Interviewer: How does a binder grip a patch of strand and loop that mixes greasy side chains, polar amides and acidic groups? That is the problem posed by this site on a bacterial EndoU nuclease domain-containing protein from Eubacteriales.

The target sequence is: MDSTIEHIFEGNVRRGKAGGYHYECIKDTAGNIVNGTEVLINDLGVYKAQVEVNGIPKSGNGGYSTFFPKEMSPQDVIDSINEAYNNKVFVVGSKNSYIGISNNGLEIEMYINNNGKIISAFPKE

The starting binder, a nanobody numbered sequentially along its chain, is: QLQLVESGGGLVQAGGSMRLSCAASRNIIPFVMGWHRQAPGKQRELVAKIRGKRPTYADSVKGRFTISRDNTKNTVYLQMNSLKVEDTAVYYCAARLLGEKELYWGQGTQVTVSS

Here is the predicted structure of the unmutated complex.
């Protein structure tokens, strides 16, 4: 099981802190959107919303996650992350943040560990 | 630092075609590239941009203008067909680094469409 997939599609709770959940069009996930908080960010369909994972509000970022467009399939999300990985640039001043761009124009931020594994990925404005 | 130099502008008759080029001083792969224009007395407006392989156009130019990029030449193009007098403007190349909001601008090239 890839923990990155769980983080993106389900969210997770570690040490009492909820995180992740960046794609909502999968049924019966641990993650959910807080009703009425959804805000469209750009013309590509990226949006943000407050999230809970197993009822625990996300810590950090005011409780918000950014979400891949609803029109994308789960496979489209995975493919876009791989495309962005192949053209990524390091975010100067960060510890392990990179930004790449998918073929369909999504800017995707990735946290990448020293072994080259993506530990988190989410769309940018 | 990124420097952008536009070329290809000039005088053209209505109904004609023109291709603008924008040469960048460095690799453009990590940039969203675009074209803006400013007619006399008007605000600068977006004409076209290209994010990765995805172009986006202002409504006024859809179907007539095509943006493209050649990453191996660090160059962005604007092919302008079926030109109208209303397309007369200074055209500016623009670039934005991924993850940032600020735009780099070229100095512009004049396009004049005569009737």

Designer: Every structure and binding effect here is computed, not measured. At the start, the binder's CDR2 loop rests against target Leu44 and Asn103 to Gly105, while CDR3 meets target Ile99 to Ile101 and Glu107.

Interviewer: Does the binder's Lys53His variant lose affinity for the target?

Designer: Yes, predicted affinity is lost. Lys53, in CDR2, lies against target Asn103, and their backbones share a hydrogen bond. With histidine, no reliable bound arrangement emerges, so lysine stays.

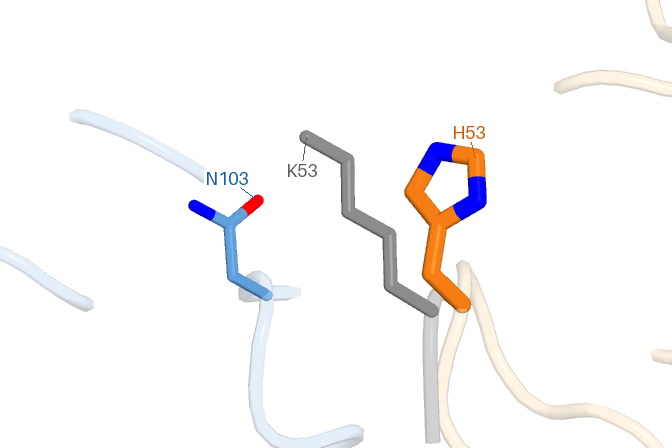
Lys53His beside target Asn103, with the old side chain gray, the new one orange and the target's residues blue. Each close-up shows one of several predicted models, with close polar atoms joined by dashes; the text follows the consensus of the predictions, so the two can differ.

Interviewer: Tell me plainly whether Arg96Lys helps or harms binding.

Designer: It harms predicted binding. Arg96, in CDR3, forms a salt bridge with target Glu107. Lysine keeps the charge, yet the binder's placement becomes uncertain, suggesting that arginine's reach or its forked guanidinium group matters.

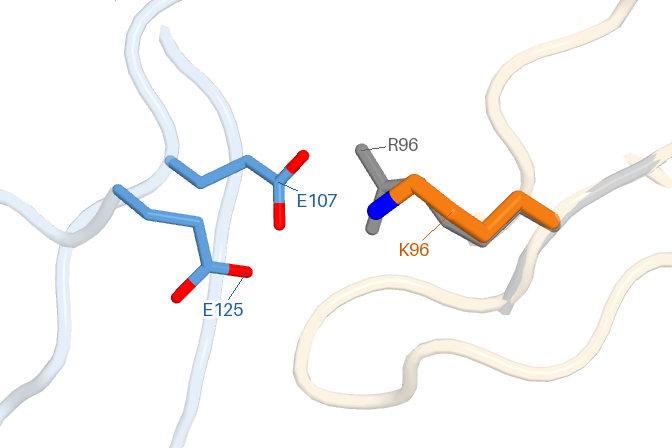
Arg96Lys, laid onto the earlier design's pose, with target Glu107 and Glu125.

Interviewer: What happens to binding with Lys53Ala?

Designer: Computed binding decreases. Alanine removes most of the side chain that leans on target Asn103, and this candidate has no dependable fit. The starting design remains the running best.

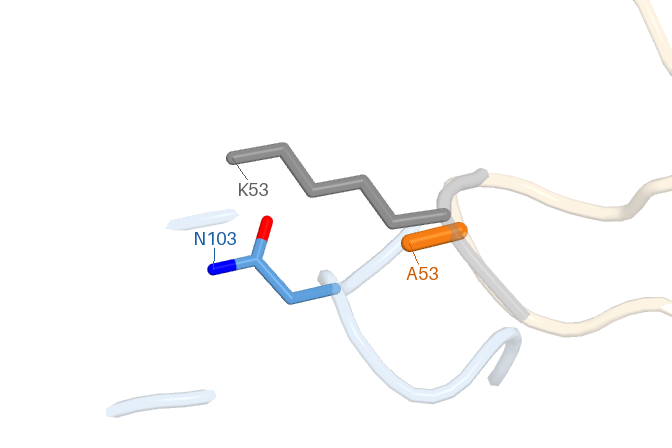
Lys53Ala beside target Asn103.

Interviewer: Does Leu97Phe lose or gain affinity relative to the running best?

Designer: It gains predicted affinity. Leu97, in CDR3, has no lasting target contact, whereas phenylalanine reaches target Val89. An aromatic ring suits that nonpolar neighbour, though the contact may not be the reason for the gain. Phe97 is carried forward.

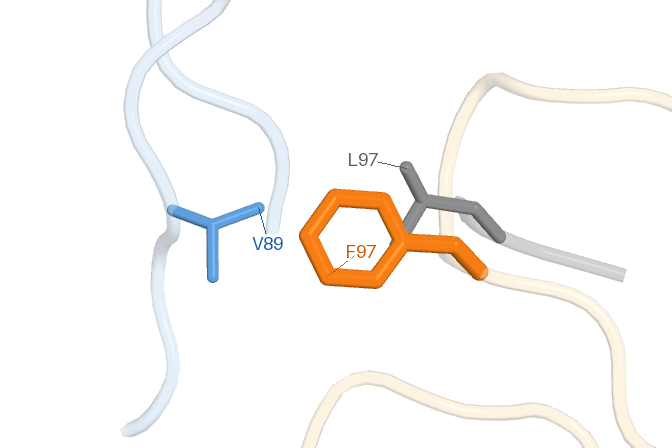
Leu97Phe beside target Val89.

Interviewer: Any binding penalty from Lys101Arg?

Designer: None is predicted, and no bonus either. Neither positive side chain engages the target consistently from this CDR3 position, so the binder keeps Lys101.

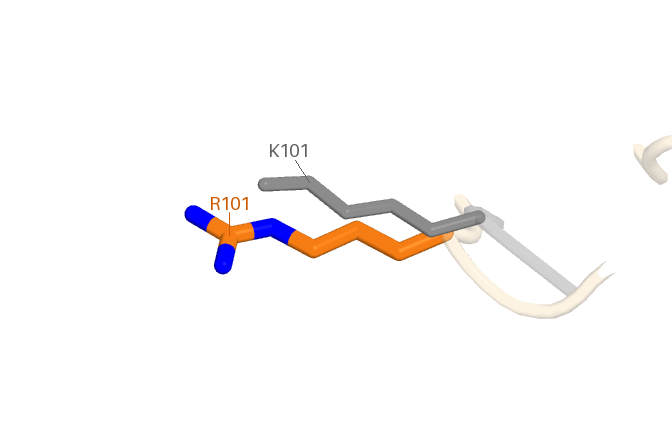
Lys101Arg, with no target residue close enough to draw.

Interviewer: Does the Pro55Ala variant lose affinity?

Designer: No, modelled affinity is preserved. Neither residue holds on to the target from this spot in CDR2. A salt bridge that the running best makes between binder Arg51 and target Asp43 disappears, without evident cost. Pro55 stays.

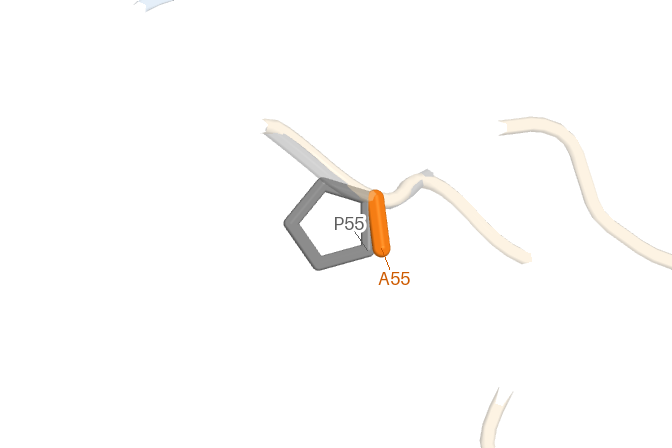
Pro55Ala, with no target residue near enough to show.

Interviewer: Does Ile29Gly help or harm?

Designer: Neither, really, in the prediction. Ile29, in CDR1, rests against target Asn87, and glycine gives that up. The contact seems dispensable, but with nothing gained, Ile29 remains.

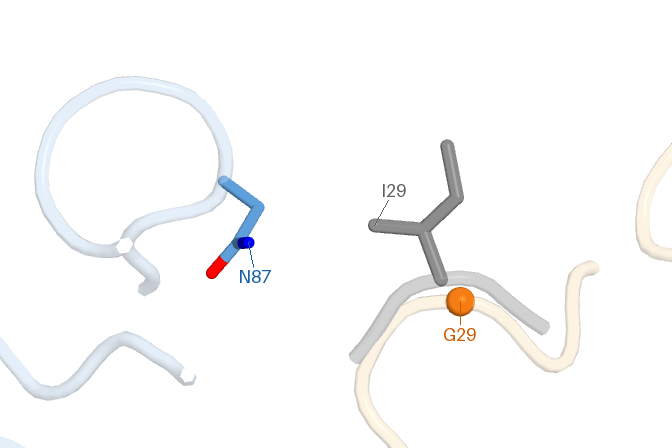
Ile29Gly beside target Asn87.

Interviewer: Suppose I introduce Gly99Lys. What happens to binding?

Designer: Predicted binding falls sharply. The backbone of binder Gly99, in CDR3, hydrogen-bonds to target Glu107, and the lysine candidate finds no convincing position. A positive charge might look attractive near glutamate, but the loop probably needs glycine's small size or flexibility.

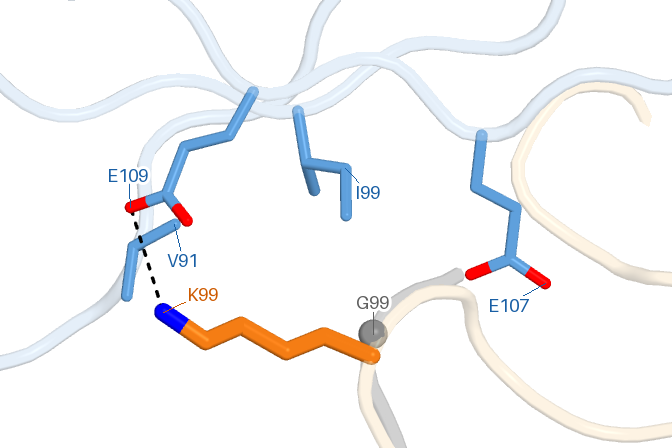
Gly99Lys with target Val91, Ile99, Glu107 and Glu109.

Interviewer: Could you tell me whether Phe97Pro loses or gains affinity?

Designer: Neither gain nor loss is predicted. Proline gives up the ring's contact with target Val89, so that contact alone cannot explain the results at this position. The running best keeps Phe97.

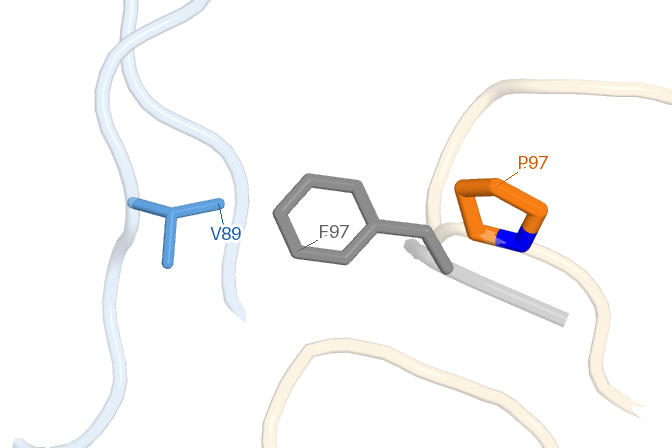
Phe97Pro beside target Val89.

Interviewer: Any penalty from Leu98Phe?

Designer: Yes, a large computed penalty. Leu98, in CDR3, nestles against target Ile99, Gly100, Ile101 and Glu107. Phenylalanine is also hydrophobic, but leaves the complex poorly defined. Its broad, rigid ring probably cannot fit where branched leucine does.

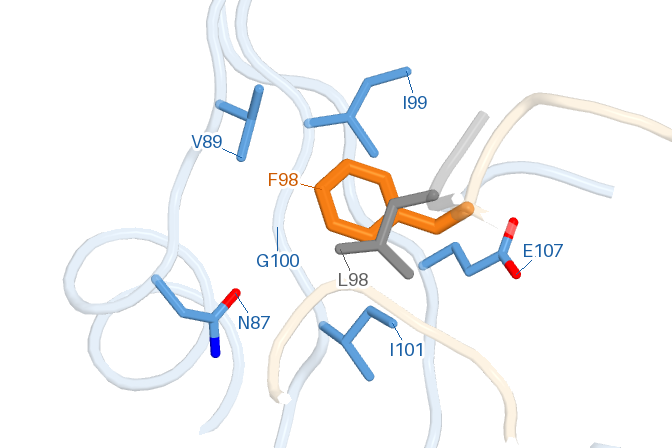
Leu98Phe with target Asn87, Val89, Ile99, Gly100, Ile101 and Glu107.

Interviewer: Does the Arg54Trp variant lose affinity?

Designer: Yes, a great deal of predicted affinity is lost. Arg54, in CDR2, lies along target Leu44 and Asn104, while tryptophan yields no trustworthy arrangement. A flexible chain with a polar tip may suit these neighbours, one greasy and one polar, better than a bulky ring.

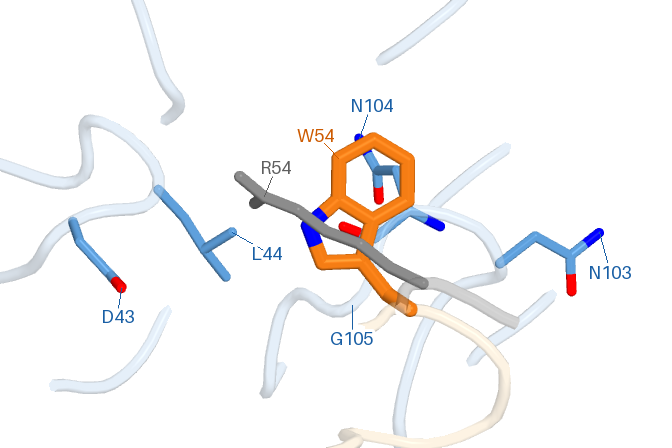
Arg54Trp with target Asp43, Leu44 and Asn103 to Gly105.

Interviewer: Plainly, does Lys53Tyr help or harm?

Designer: Neither, as modelled. Tyrosine keeps the backbone hydrogen bond to target Asn103 without lysine's packing, so neither that packing nor the charge looks essential. The contacts don't explain why histidine and alanine fare worse, though those candidates also lack Phe97. Lys53 stays.

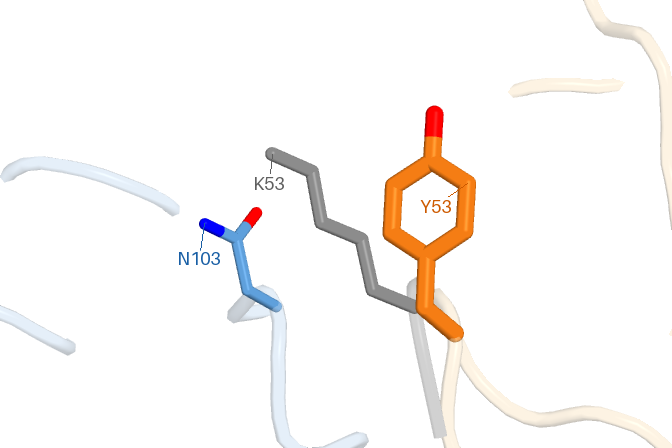
Lys53Tyr beside target Asn103.

Interviewer: If I introduce Arg96His, what happens?

Designer: Computed binding drops steeply. The salt bridge to target Glu107 gives way to an uncertain complex. Histidine is shorter than arginine and mostly neutral, so it probably cannot replace that pairing.

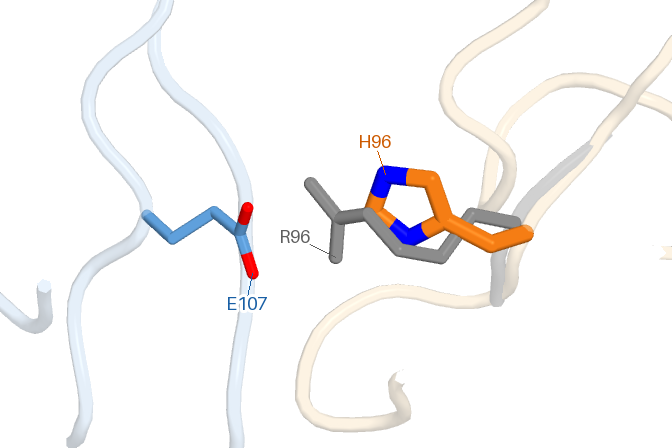
Arg96His, laid onto the earlier design's pose, with target Glu107.

Interviewer: Does Gly52Ser lose or gain affinity against the running best?

Designer: Neither, by prediction. Gly52, in CDR2, only grazes target Ile101, Ser102 and Asn103. Serine presses against the isoleucine and asparagine and hydrogen-bonds to the backbone of target Ser102, but binder Lys53 loses its backbone bond to target Asn103. The effects may cancel, and Gly52 remains.

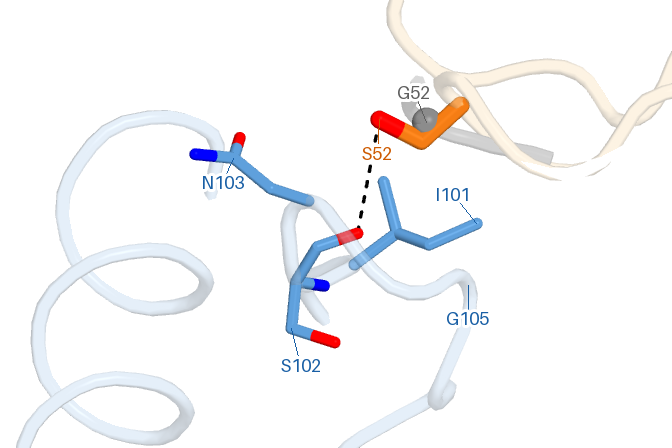
Gly52Ser with target Ile101, Ser102, Asn103 and Gly105.

Interviewer: Any binding penalty from Arg54Ile?

Designer: Yes, a predicted penalty. In place of arginine's contacts with target Leu44 and Asn104, there is no clear binding mode. As with tryptophan, a hydrophobic side chain seems insufficient, even beside a leucine.

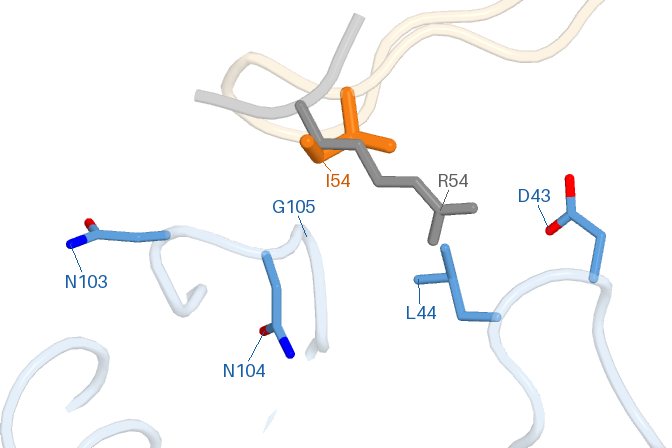
Arg54Ile with target Asp43, Leu44 and Asn103 to Gly105.

Interviewer: Does the Arg96Tyr variant lose affinity?

Designer: Yes, the modelled loss is large. Tyrosine can donate a hydrogen bond but cannot form a salt bridge with target Glu107, and the binder cannot be placed reliably. Together, the changes here suggest that both arginine's charge and its shape count.

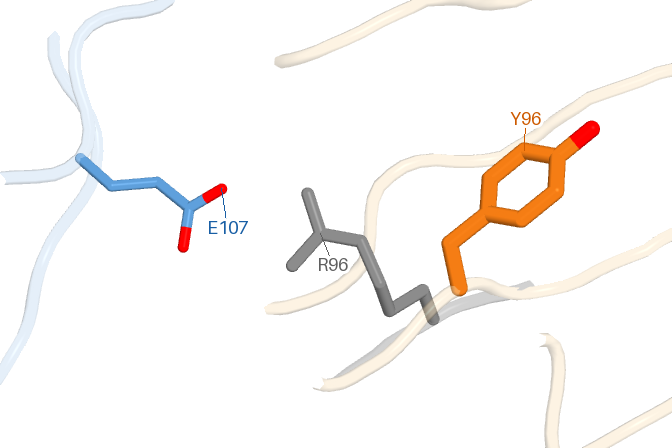
Arg96Tyr, laid onto the earlier design's pose, with target Glu107.

Interviewer: Tell me whether Gly52Ile helps or harms.

Designer: It harms predicted binding severely, leaving no credible fit. The space beside target Ile101 to Asn103 accommodates glycine or serine, but probably not a larger, branched side chain.

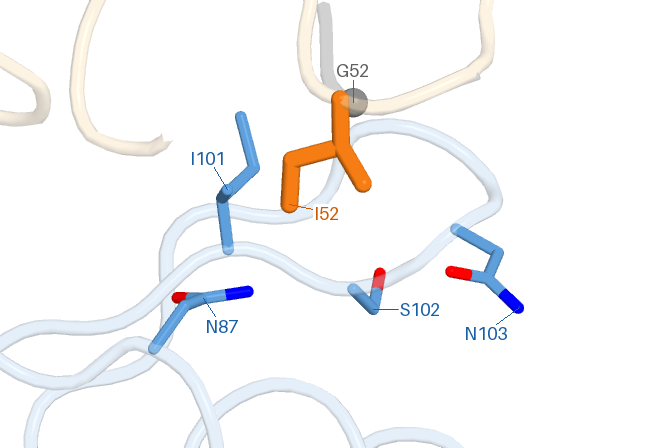
Gly52Ile, laid onto the earlier design's pose, with target Asn87 and Ile101 to Asn103.

Interviewer: Say I introduce Thr56Asp. What happens to binding?

Designer: Predicted binding increases greatly. Thr56, in CDR2, has no persistent target contact, while aspartate sits near target Asp43, where like charges would ordinarily repel. Meanwhile, binder Arg54 gains a backbone-to-backbone hydrogen bond with target Asn103. The loop may settle more favorably, but aspartate's own contact doesn't explain the gain. Asp56 is carried forward.

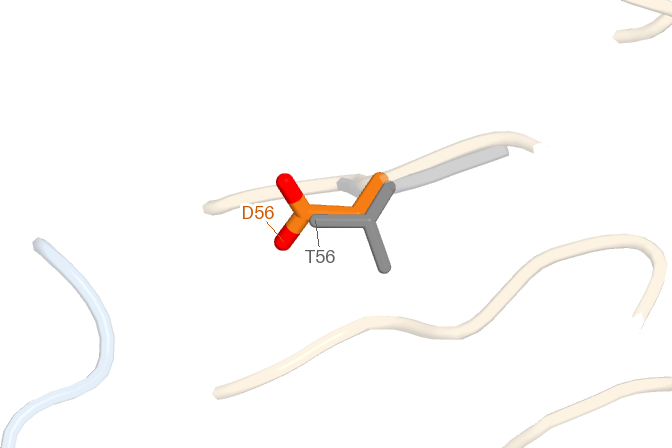
Thr56Asp, with no target residue close enough to draw.

Interviewer: Which design comes out best overall?

Designer: The one carrying Leu97Phe and Thr56Asp. It is predicted to bind far better than the start, with moderate confidence in its interface.

Its sequence is: QLQLVESGGGLVQAGGSMRLSCAASRNIIPFVMGWHRQAPGKQRELVAKIRGKRPDYADSVKGRFTISRDNTKNTVYLQMNSLKVEDTAVYYCAARFLGEKELYWGQGTQVTVSS

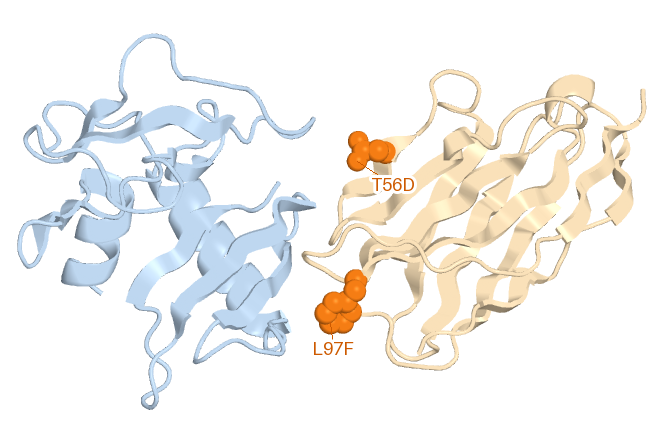
The whole final complex, with the target pale blue, the binder pale orange and the side chains from Leu97Phe and Thr56Asp as orange spheres.

Interviewer: So what does this target want from a binder?

Designer: In CDR3, the predictions favor Arg96 paired with target Glu107, Leu98 fitted against target Ile99 to Ile101, and Gly99 offering its backbone to the same glutamate. At binder position 97, phenylalanine beats leucine and joins binder Pro30 against target Val89, although proline does about as well there.

In CDR2, they favor a small residue at 52, lysine or tyrosine at 53, arginine at 54 and aspartate at 56. In the best design, the backbones of binder Lys53 and Arg54 both bond to target Asn103, and binder Arg51 rests on target Leu44 and Gly105 while pairing with target Asp43. Binder positions 29, 55 and 101 each tolerate the change tried.

The predictions argue against replacing binder Arg96, even with lysine, against bulky side chains at 52 and 99, and against phenylalanine at 98, histidine or alanine at 53, and hydrophobic replacements at 54.